Scientist: The target is the quinol monooxygenase YgiN from Pseudomonadota: MFVVTVSIEVNAGQVDAFLPLMLQNARASLSSEPGCRQFDVYTNPERPEAVFLFEVYDSAAAFDAHLSSDHFKQFDRVTAEMIASKQVETFTEVQG

The starting design is an antibody Fv: VH: EVHLVESGGALVKPGGSLKLSCAASGFTISGYAMSWVRQTPDKRLEWVATINHDGSEKYYPDSVKGQFTISRDNAKNTLYLQMSSLKSEDTAMYYCSIPISLDTKYWGQGTSVTVSS VL: DVLMTQTPLSLPVSLGDQASISCKSSQSLPEVFVKYAFEWYLQKPGQSPKLLVYKISDRVSGVPDRFSGSGSGTDFTLKISRVEAEDLGTYYCFQIFADSSAFGGGTKLEIK

Computed backbone of the complex, before any changes:
């Protein structure tokens, strides 16, 4: 398993526009990418511009396929003007 | 109070290079995407580059990819466009722009680039 | 390559006339992305372009309700129900695409 977490700060007043676009990207990833196992979108009422993603892929290569997909590229290009900051972290499952 | 000022436009020969600057005042550009748009003498508008909030992603049309480089220095509150291998079709007024929100976009007044022998 | 085909290129009117400007994109996008990616701009002589309509149909604050944007898919229209002198200038549509962004060729709205 290959886990990706994304912490996004959306520009002030733009979260209501951003969320439908992110949900479309999440739905497309789950339906069109055989290697995407989970794609969850979270908000925090106390930090209204904060959006957190929890993503699970079969492998690092499956995550690379996500980044190369048409639905991600479209999401990325349209939302570029809405994102104030973004941090991406990746984790590999510990075998045991 | 938001103000964008482009500079660095000049008359250059074909094959030459030029670096444009866009200085912002009245707000801090960090956290915002920014773009360069050019207007050719026939009044057509052409998007030429976009850069995301921290400069980690850059976007270009095929027509200038490999020829132009957008960059930013958030500490100096400034956007740049490095142009190389300039051609006569690059003659235009070059504007920088910044989308603060969906309904609020600022544009500078432009800087003129002329490519002529 | 993505094109925005804007018609007409020149639109002579009398004050008080209705005006209609059309843009057609060469590429179809999912509706949710088109909505947040499509805009209209007005450029008056000697000025930079200014945002007039965003999200296909939403007017920027201070834009009169005689301006009406509409459209879906690849076809978009800007209408002015009664042209006033302050409406004269060049109108451009604009759309963001995954691998590009494009303006229409412009429509010069001018007095007959």
């Amino acid at each position: 398993m290959f886990v990706v977490t994304v912490s996004i700060e959306v520009n002030a007043g733009q979260v209501d526009a951003f969320l439908p676009l992110m949900l479309q990207n999440a739905r497309a990833s789950l339906s069109s990418e055989p290697g995407c196992r989970q794609f969850d979108v979270y908000t925090n009422p106390e930090r209204p511009e904060a959006v957190f993603l929890f993503e699970v892929y079969d492998s690092a290569a499956a995550f690379d396929a996500h980044l190369s997909s048409d639905h991600f590229k479209q999401f990325d290009r349209v939302t570029a003007e809405m994102i104030a900051s973004k941090q991406v972290e990746t984790f590999t499952e510990v075998q045991g | 109070e938001v103000h964008l000022v482009e500079s660095g436009g000049a008359l250059v020969k074909p094959g030459g290079s030029l670096k444009l600057s866009c200085a912002a005042s009245g707000f801090t550009i960090s956290g915002y995407a920014m773009s360069w748009v050019r207007q050719t003498p026939d009044k057509r508008l052409e998007w030429v580059a976009t850069i995301n909030h921290d400069g980690s992603e850059k976007y270009y049309p095929d027509s200038v990819k490999g020829q132009f480089t957008i960059s930013r220095d958030n500490a100096k509150n400034t956007l740049y466009l490095q142009m190389s291998s300039l051609k006569s079709e690059d003659t235009a007024m070059y504007y920088c722009s910044i989308p603060i929100s969906l309904d609020t976009k600022y544009w500078g007044q432009g800087t003129s680039v002329t490519v002529s022998s | 390559d993505v094109l925005m085909t804007q018609t007409p290129l020149s639109l002579p009117v009398s004050l008080g006339d209705q005006a209609s400007i059309s843009c057609k994109s060469s590429q179809s996008l999912p509706e949710v992305f088109v909505k947040y990616a499509f805009e209209w701009y007005l450029q008056k002589p000697g000025q930079s372009p200014k945002l007039l309509v965003y999200k296909i149909s939403d007017r920027v604050s201070g834009v009169p309700d005689r301006f009406s944007g509409s459209g879906s898919g690849t076809d978009f229209t800007l209408k002015i129900s009664r042209v006033e002198a302050e409406d004269l200038g060049t109108y451009y549509c604009f759309q963001i695409f995954a691998d590009s962004s494009a303006f229409g060729g412009g429509t010069k709205l001018e007095i007959k």

How does it sit on the target?

Colleague: Structures and binding effects alike are model predictions, with no assay behind them. Numbering runs sequentially along each chain; binder residues carry VH or VL, and unlabelled residues are the target's.

VL lies against two helical stretches. In CDR-L1, VL Val32, Phe33 and Tyr36 gather around the target's Leu21. In CDR-L3, VL Ile96 rests on the target's Arg77 and Val78, while VL Ser101 hydrogen-bonds to Arg77. VH Tyr59 hydrogen-bonds to Asp76, VH Lys105 forms a salt bridge with Glu81, and VH His53 reaches a strand at Ala84 and Ser85.

Scientist: Taking that as the working design, what does VH Y32I do in CDR-H1?

Colleague: Predicted affinity is lower. The tyrosine lies against Asn11 in a target loop, whereas isoleucine finds no lasting contact. The shorter, branched side chain probably cannot span the gap that the ring does.

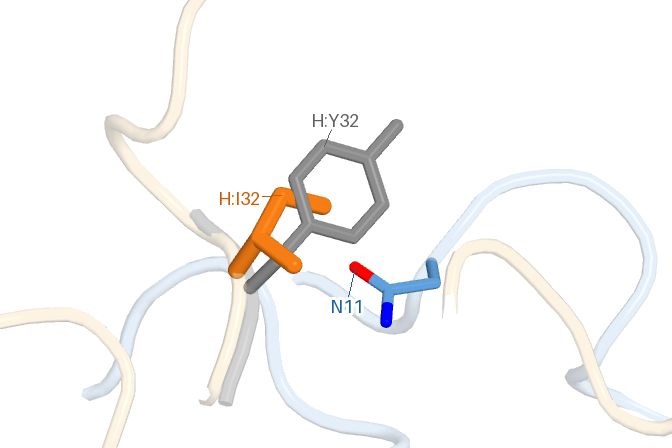
VH Y32I beside Asn11, with the old side chain in gray, the new one in orange and the target in blue. Only one of the repeated predictions is pictured each time, with dashes for its possible hydrogen bonds; some don't hold up in repeat predictions, and the text doesn't count them.

Scientist: What about VL F97W, in CDR-L3?

Colleague: It is expected to reduce affinity. Phenylalanine only grazes Arg77, and the larger tryptophan merely brushes Gln74 and Arg77. Such marginal contacts don't explain the loss.

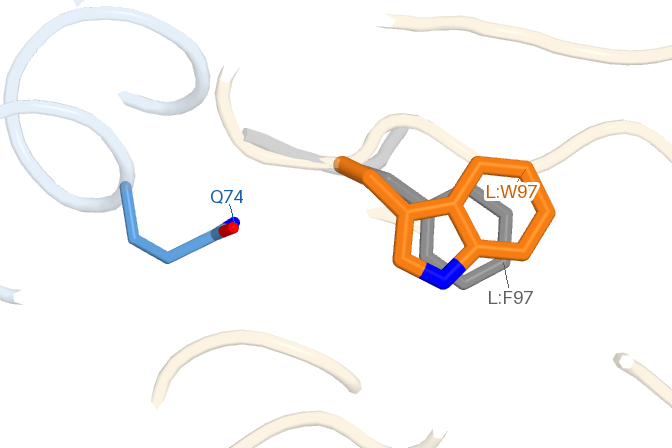
VL F97W with the target's Gln74.

Scientist: And VH A33V, in CDR-H1?

Colleague: Predicted affinity is much lower. Alanine sits against Glu81, but valine meets Ala80 instead. Some contacts form elsewhere, yet VH Tyr32 loses Asn11 and VH His53 leaves the strand. I infer that the added bulk shifts how VH sits on the target.

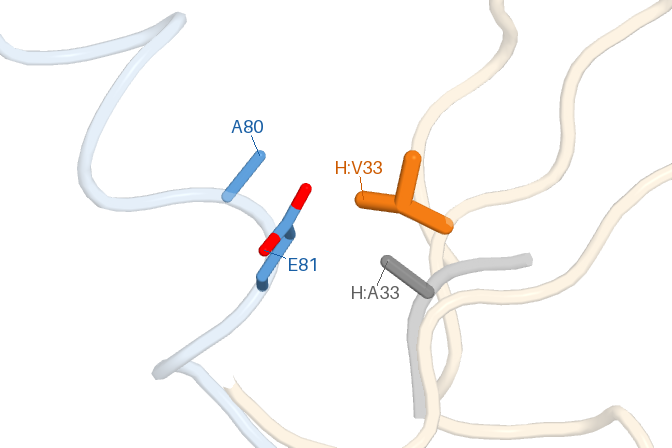
VH A33V near the target's Ala80 and Glu81.

Scientist: How does VH T50D + VL I96F fare, across CDR-H2 and CDR-L3?

Colleague: This mutant is expected to reduce affinity greatly. Originally the threonine skims Arg77 and the isoleucine covers Arg77 and Val78. The mutant cannot be placed reliably on the target, so its contacts are unknown, and neither edit can be singled out.

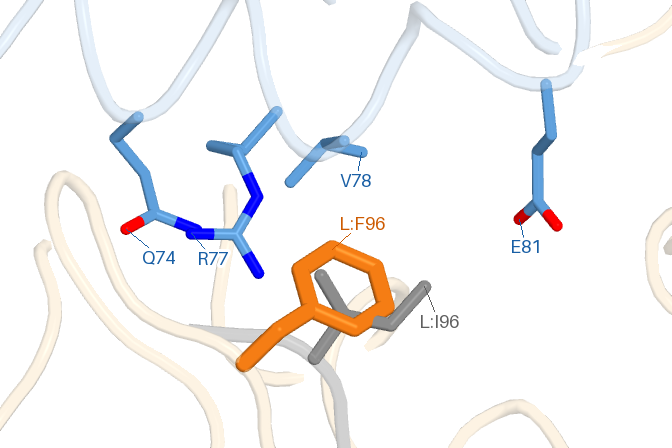
VL I96F with the target's Gln74, Arg77, Val78 and Glu81.

Scientist: What happens with VL F97L?

Colleague: Predicted affinity is lower. Like tryptophan, leucine makes only glancing contact with Gln74 and Arg77. Since both a larger and a smaller residue trail phenylalanine, it may help shape the loop, though the target contacts give no answer.

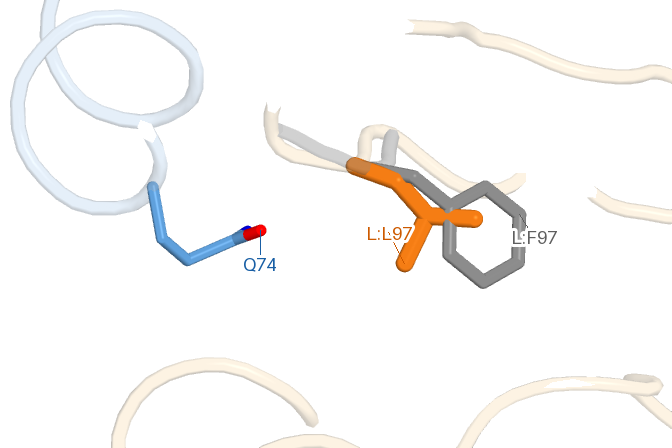
VL F97L beside the target's Gln74.

Scientist: What about VH H53Y + VH P99S, in CDR-H2 and CDR-H3?

Colleague: Predicted affinity is higher, and both edits enter the working design. Tyrosine keeps histidine's contacts with Ala84 and Ser85, extends to Ile83 and hydrogen-bonds to the Lys86 backbone. A ring tipped with a hydroxyl suits an exposed strand, which offers both surface and polar backbone groups.

Serine adds a hydrogen bond to Glu81, which proline only leaned on. Nearby, VH Ser101 and the VH Leu102 backbone now engage Gln14. Either edit, or both, could supply the gain.

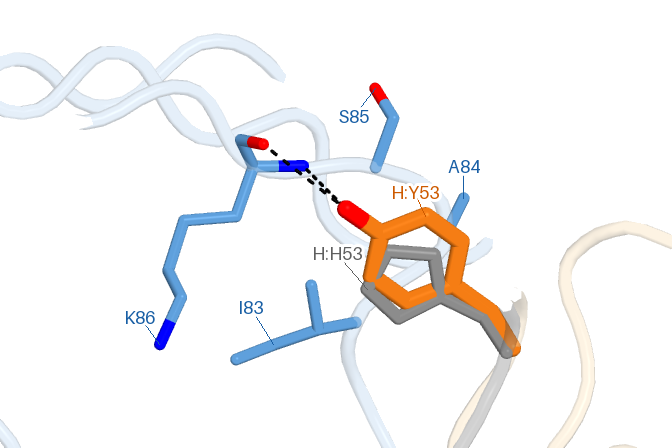
VH H53Y alongside the target's Ile83, Ala84, Ser85 and Lys86.

Scientist: On that background, what does VL S101D do in CDR-L3?

Colleague: It is expected to enhance affinity, so it joins the working design. Serine's hydrogen bond to Arg77 becomes a salt bridge. VL Ile96 also gains contact with Glu81 and a backbone hydrogen bond to Gln74. Pairing a carboxylate with the arginine, together with these adjustments, seems to outweigh losing the salt bridge between VH Lys105 and Glu81.

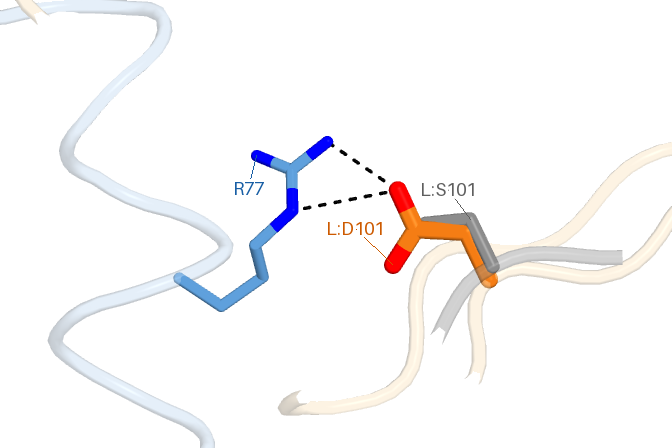
VL S101D with the target's Arg77.

Scientist: And VH A33N + VL I96Y?

Colleague: Predicted affinity is far lower than the working design's. Asparagine gives up alanine's contact with Glu81 and scarcely reaches Arg77. Tyrosine still covers Arg77 and Val78 but lacks isoleucine's Glu81 contact and backbone bond to Gln74. VH Tyr53 also slips off Ile83 and Ala84. Both edits add bulk, so crowding is plausible at either site.

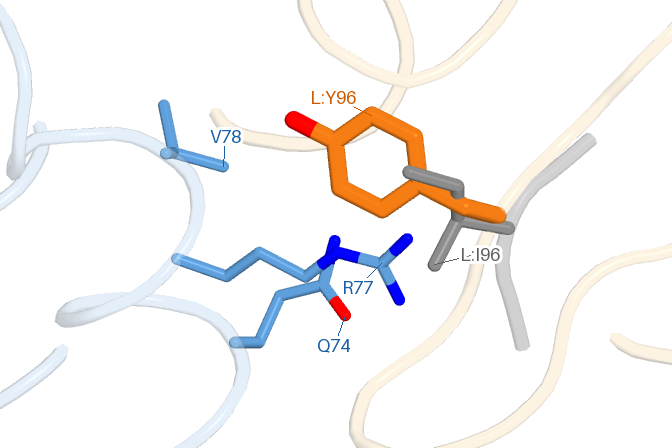
VL I96Y near the target's Gln74, Arg77 and Val78, with the old binder laid onto the new pose.

Scientist: How about VL I96S by itself?

Colleague: That is expected to reduce affinity sharply. Isoleucine fits against Arg77, Val78 and Glu81, while serine just skims Gln74 and Val78. VH Ser99 also loses its bond to Glu81. A small polar side chain probably leaves this patch of helix poorly filled.

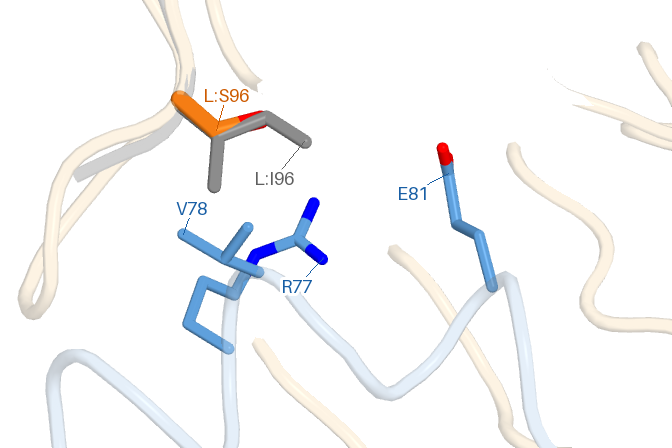
VL I96S beside the target's Arg77, Val78 and Glu81.

Scientist: What comes of VH Y59N + VL F97L, in CDR-H2 and CDR-L3?

Colleague: Much lower predicted affinity. The tyrosine hydrogen-bonds to Asp76 and lies across Asp76, Arg77 and Ala80; asparagine hardly meets Arg77. VH Thr50 also loses the hydrogen bond it makes to Arg77 in the working design. VL position 97 stays peripheral. Its leucine cost less alone, which hints that the tyrosine matters, but that was on a different background.

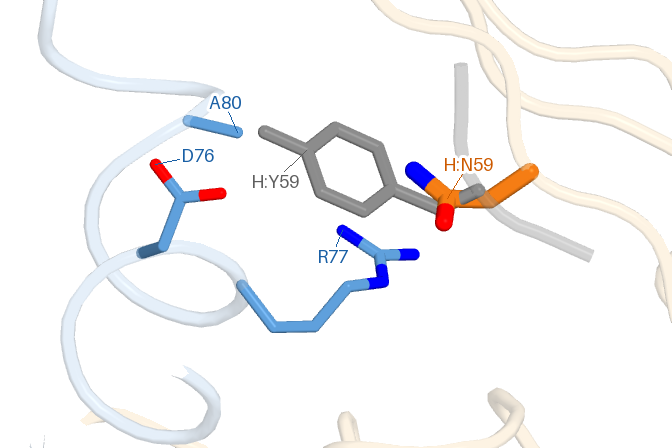
VH Y59N with the target's Asp76, Arg77 and Ala80.

Scientist: And VH Y53L + VH S101L, in CDR-H2 and CDR-H3?

Colleague: The pair is expected to reduce affinity substantially. Leucine at VH 53 keeps none of tyrosine's hold on the strand. At VH 101, serine's contact with Gln14 gives way to faint ones with Asn11 and Glu81. Both sites lose their partners, so the blame can't be divided.

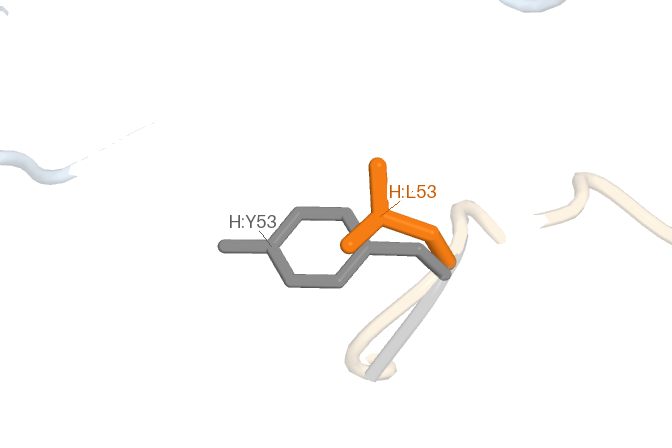
VH Y53L, with the old binder laid onto the new pose and no target residue near enough to draw.

Scientist: What does VL I96Q do?

Colleague: Predicted affinity is much lower. Glutamine hydrogen-bonds to Glu81, but isoleucine's packing and its backbone bond to Gln74 disappear. Taken with serine, this suggests that the site needs a fitted hydrophobic group, for which a new polar bond is a poor substitute.

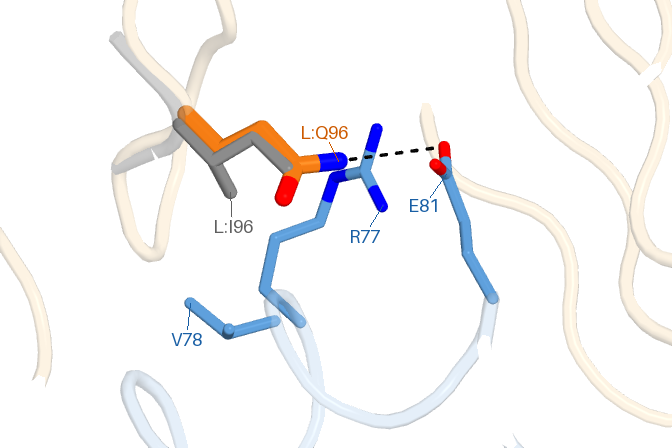
VL I96Q near the target's Arg77, Val78 and Glu81.

Scientist: How about VH G31R + VL D101T, in CDR-H1 and CDR-L3?

Colleague: Together they are expected to reduce affinity. Arginine keeps glycine's backbone bond to Asn11, forms a salt bridge with Glu9 and touches Ala84. Threonine, however, offers Arg77 a neutral hydrogen bond in place of the salt bridge, and VL Ile96 loses the contacts that arrived with the aspartate. Those losses may outweigh the arginine's additions, though neither edit is seen alone.

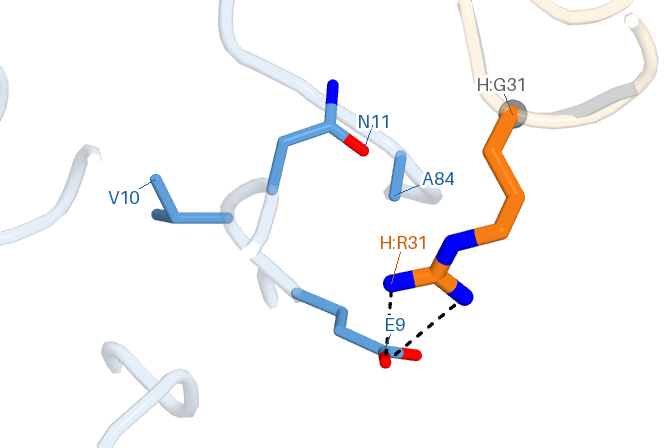
VH G31R with the target's Glu9, Val10, Asn11 and Ala84.

Scientist: And VH Y53P?

Colleague: Here predicted affinity is far lower. Tyrosine's contacts from Ile83 to Lys86 vanish, and proline makes no stable ones. VH Tyr32 also parts from Asn11, and VH Ser101 from Gln14. This single edit supports the tyrosine's importance, although proline may also distort the loop by constraining its backbone.

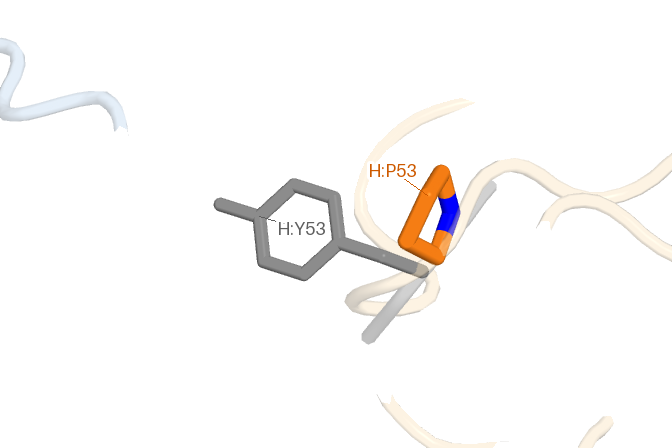
VH Y53P, with the old binder superimposed on the new pose and no target residue close enough to show.

Scientist: What about VH Y32I + VH Y59Q?

Colleague: This mutant is expected to reduce affinity markedly. Isoleucine again loses Asn11. Glutamine hydrogen-bonds to Arg77 but replaces neither tyrosine's bond to Asp76 nor its broad contact with the helix. Removing either ring could contribute.

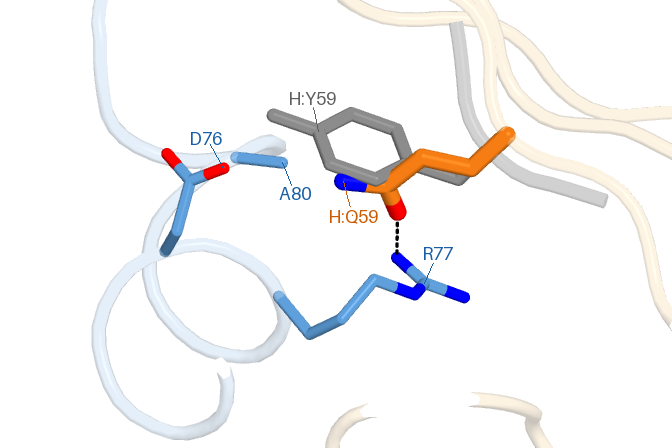
VH Y59Q beside the target's Asp76, Arg77 and Ala80.

Scientist: How does VH T50S + VH Y53A fare, with both in CDR-H2?

Colleague: Its predicted affinity is much lower. Serine preserves threonine's hydrogen bond to Arg77 but loses the packing. Alanine reaches only Ala84, with no bond to Lys86. Both edits trim side chains, which probably leaves too little surface against the target.

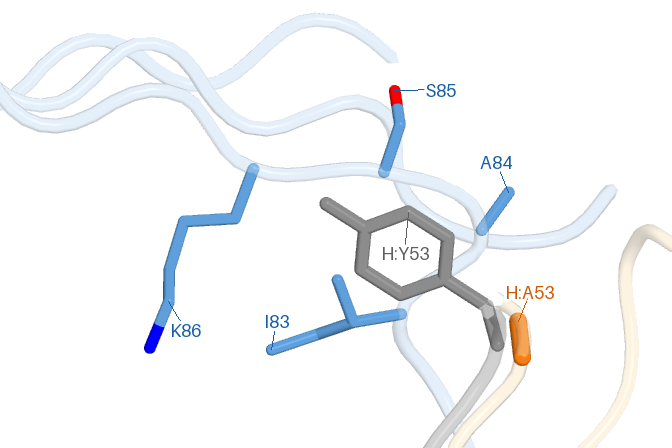
VH Y53A with the target's Ile83, Ala84, Ser85 and Lys86.

Scientist: And VH G31S + VH S99G?

Colleague: Predicted affinity is essentially unchanged, and the working design stays as it is. Serine at VH 31 retains the backbone bond to Asn11 and adds contact with Ala84. Glycine at VH 99 drops the hydrogen bond to Glu81, and VH Leu102 loses its bond to Gln14. The effects may cancel, or each may be small.

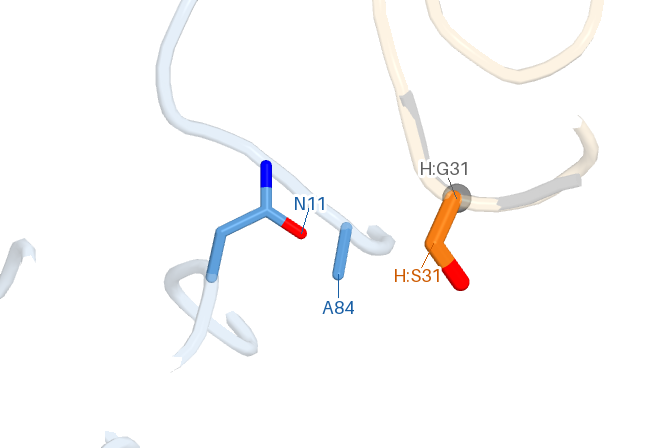
VH G31S near the target's Asn11 and Ala84.

Scientist: What does VL D101L do?

Colleague: It is expected to reduce affinity greatly. Leucine lies against Arg77 but cannot pair with its charge as aspartate does, and VL Ile96 loses contact with Glu81. With serine and threonine also in view, the position appears to favor a negative charge over either a hydroxyl or a hydrocarbon.

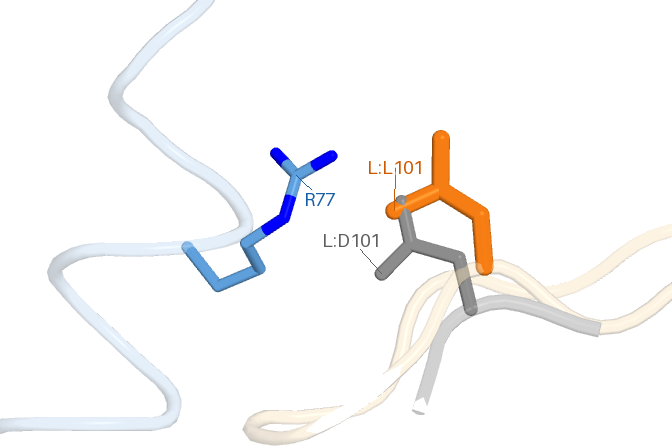
VL D101L beside the target's Arg77.

Scientist: Which design comes out best overall?

Colleague: The one carrying VH H53Y + VH P99S + VL S101D. Its predicted affinity is far higher than the starting design's, and its interface is modelled with confidence.

Its sequence is: VH: EVHLVESGGALVKPGGSLKLSCAASGFTISGYAMSWVRQTPDKRLEWVATINYDGSEKYYPDSVKGQFTISRDNAKNTLYLQMSSLKSEDTAMYYCSISISLDTKYWGQGTSVTVSS VL: DVLMTQTPLSLPVSLGDQASISCKSSQSLPEVFVKYAFEWYLQKPGQSPKLLVYKISDRVSGVPDRFSGSGSGTDFTLKISRVEAEDLGTYYCFQIFADSDAFGGGTKLEIK

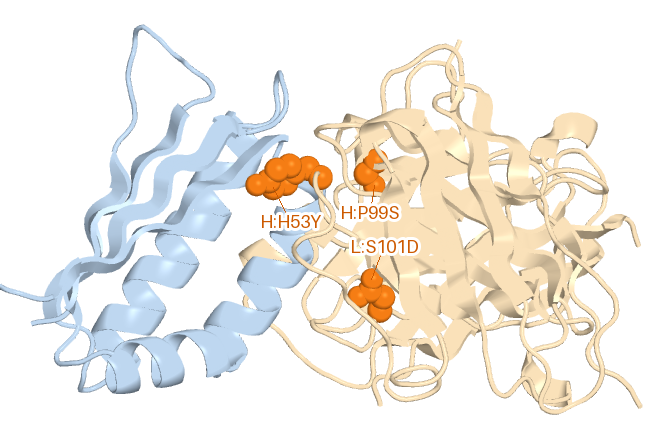
The whole final complex, with the target pale blue, the binder pale orange and side chains that differ from the start as orange spheres.

Scientist: So what does this target want from a binder?

Colleague: The predictions favor surrounding the target's Arg77 with complementary charge and close packing: aspartate at VL 101 for the salt bridge, and isoleucine at VL 96 against Arg77, Val78 and Glu81. They also favor tyrosine at VH 53, covering the strand and bonding to its backbone, and at VH 32, reaching Asn11. Tyrosine at VH 59 looks valuable beside Asp76, though that evidence comes only from paired edits.

Keeping alanine at VH 33 and phenylalanine at VL 97 is favored too, while VH 31 and VH 99 seem to tolerate small residues, at least when changed together. The changes to avoid are polar replacements at VL 96 and probably aromatic ones, extra bulk at VH 33, shortening the interface tyrosines, and removing the charge that faces Arg77. A new hydrogen bond or salt bridge need not raise predicted affinity if those contacts are lost along the way.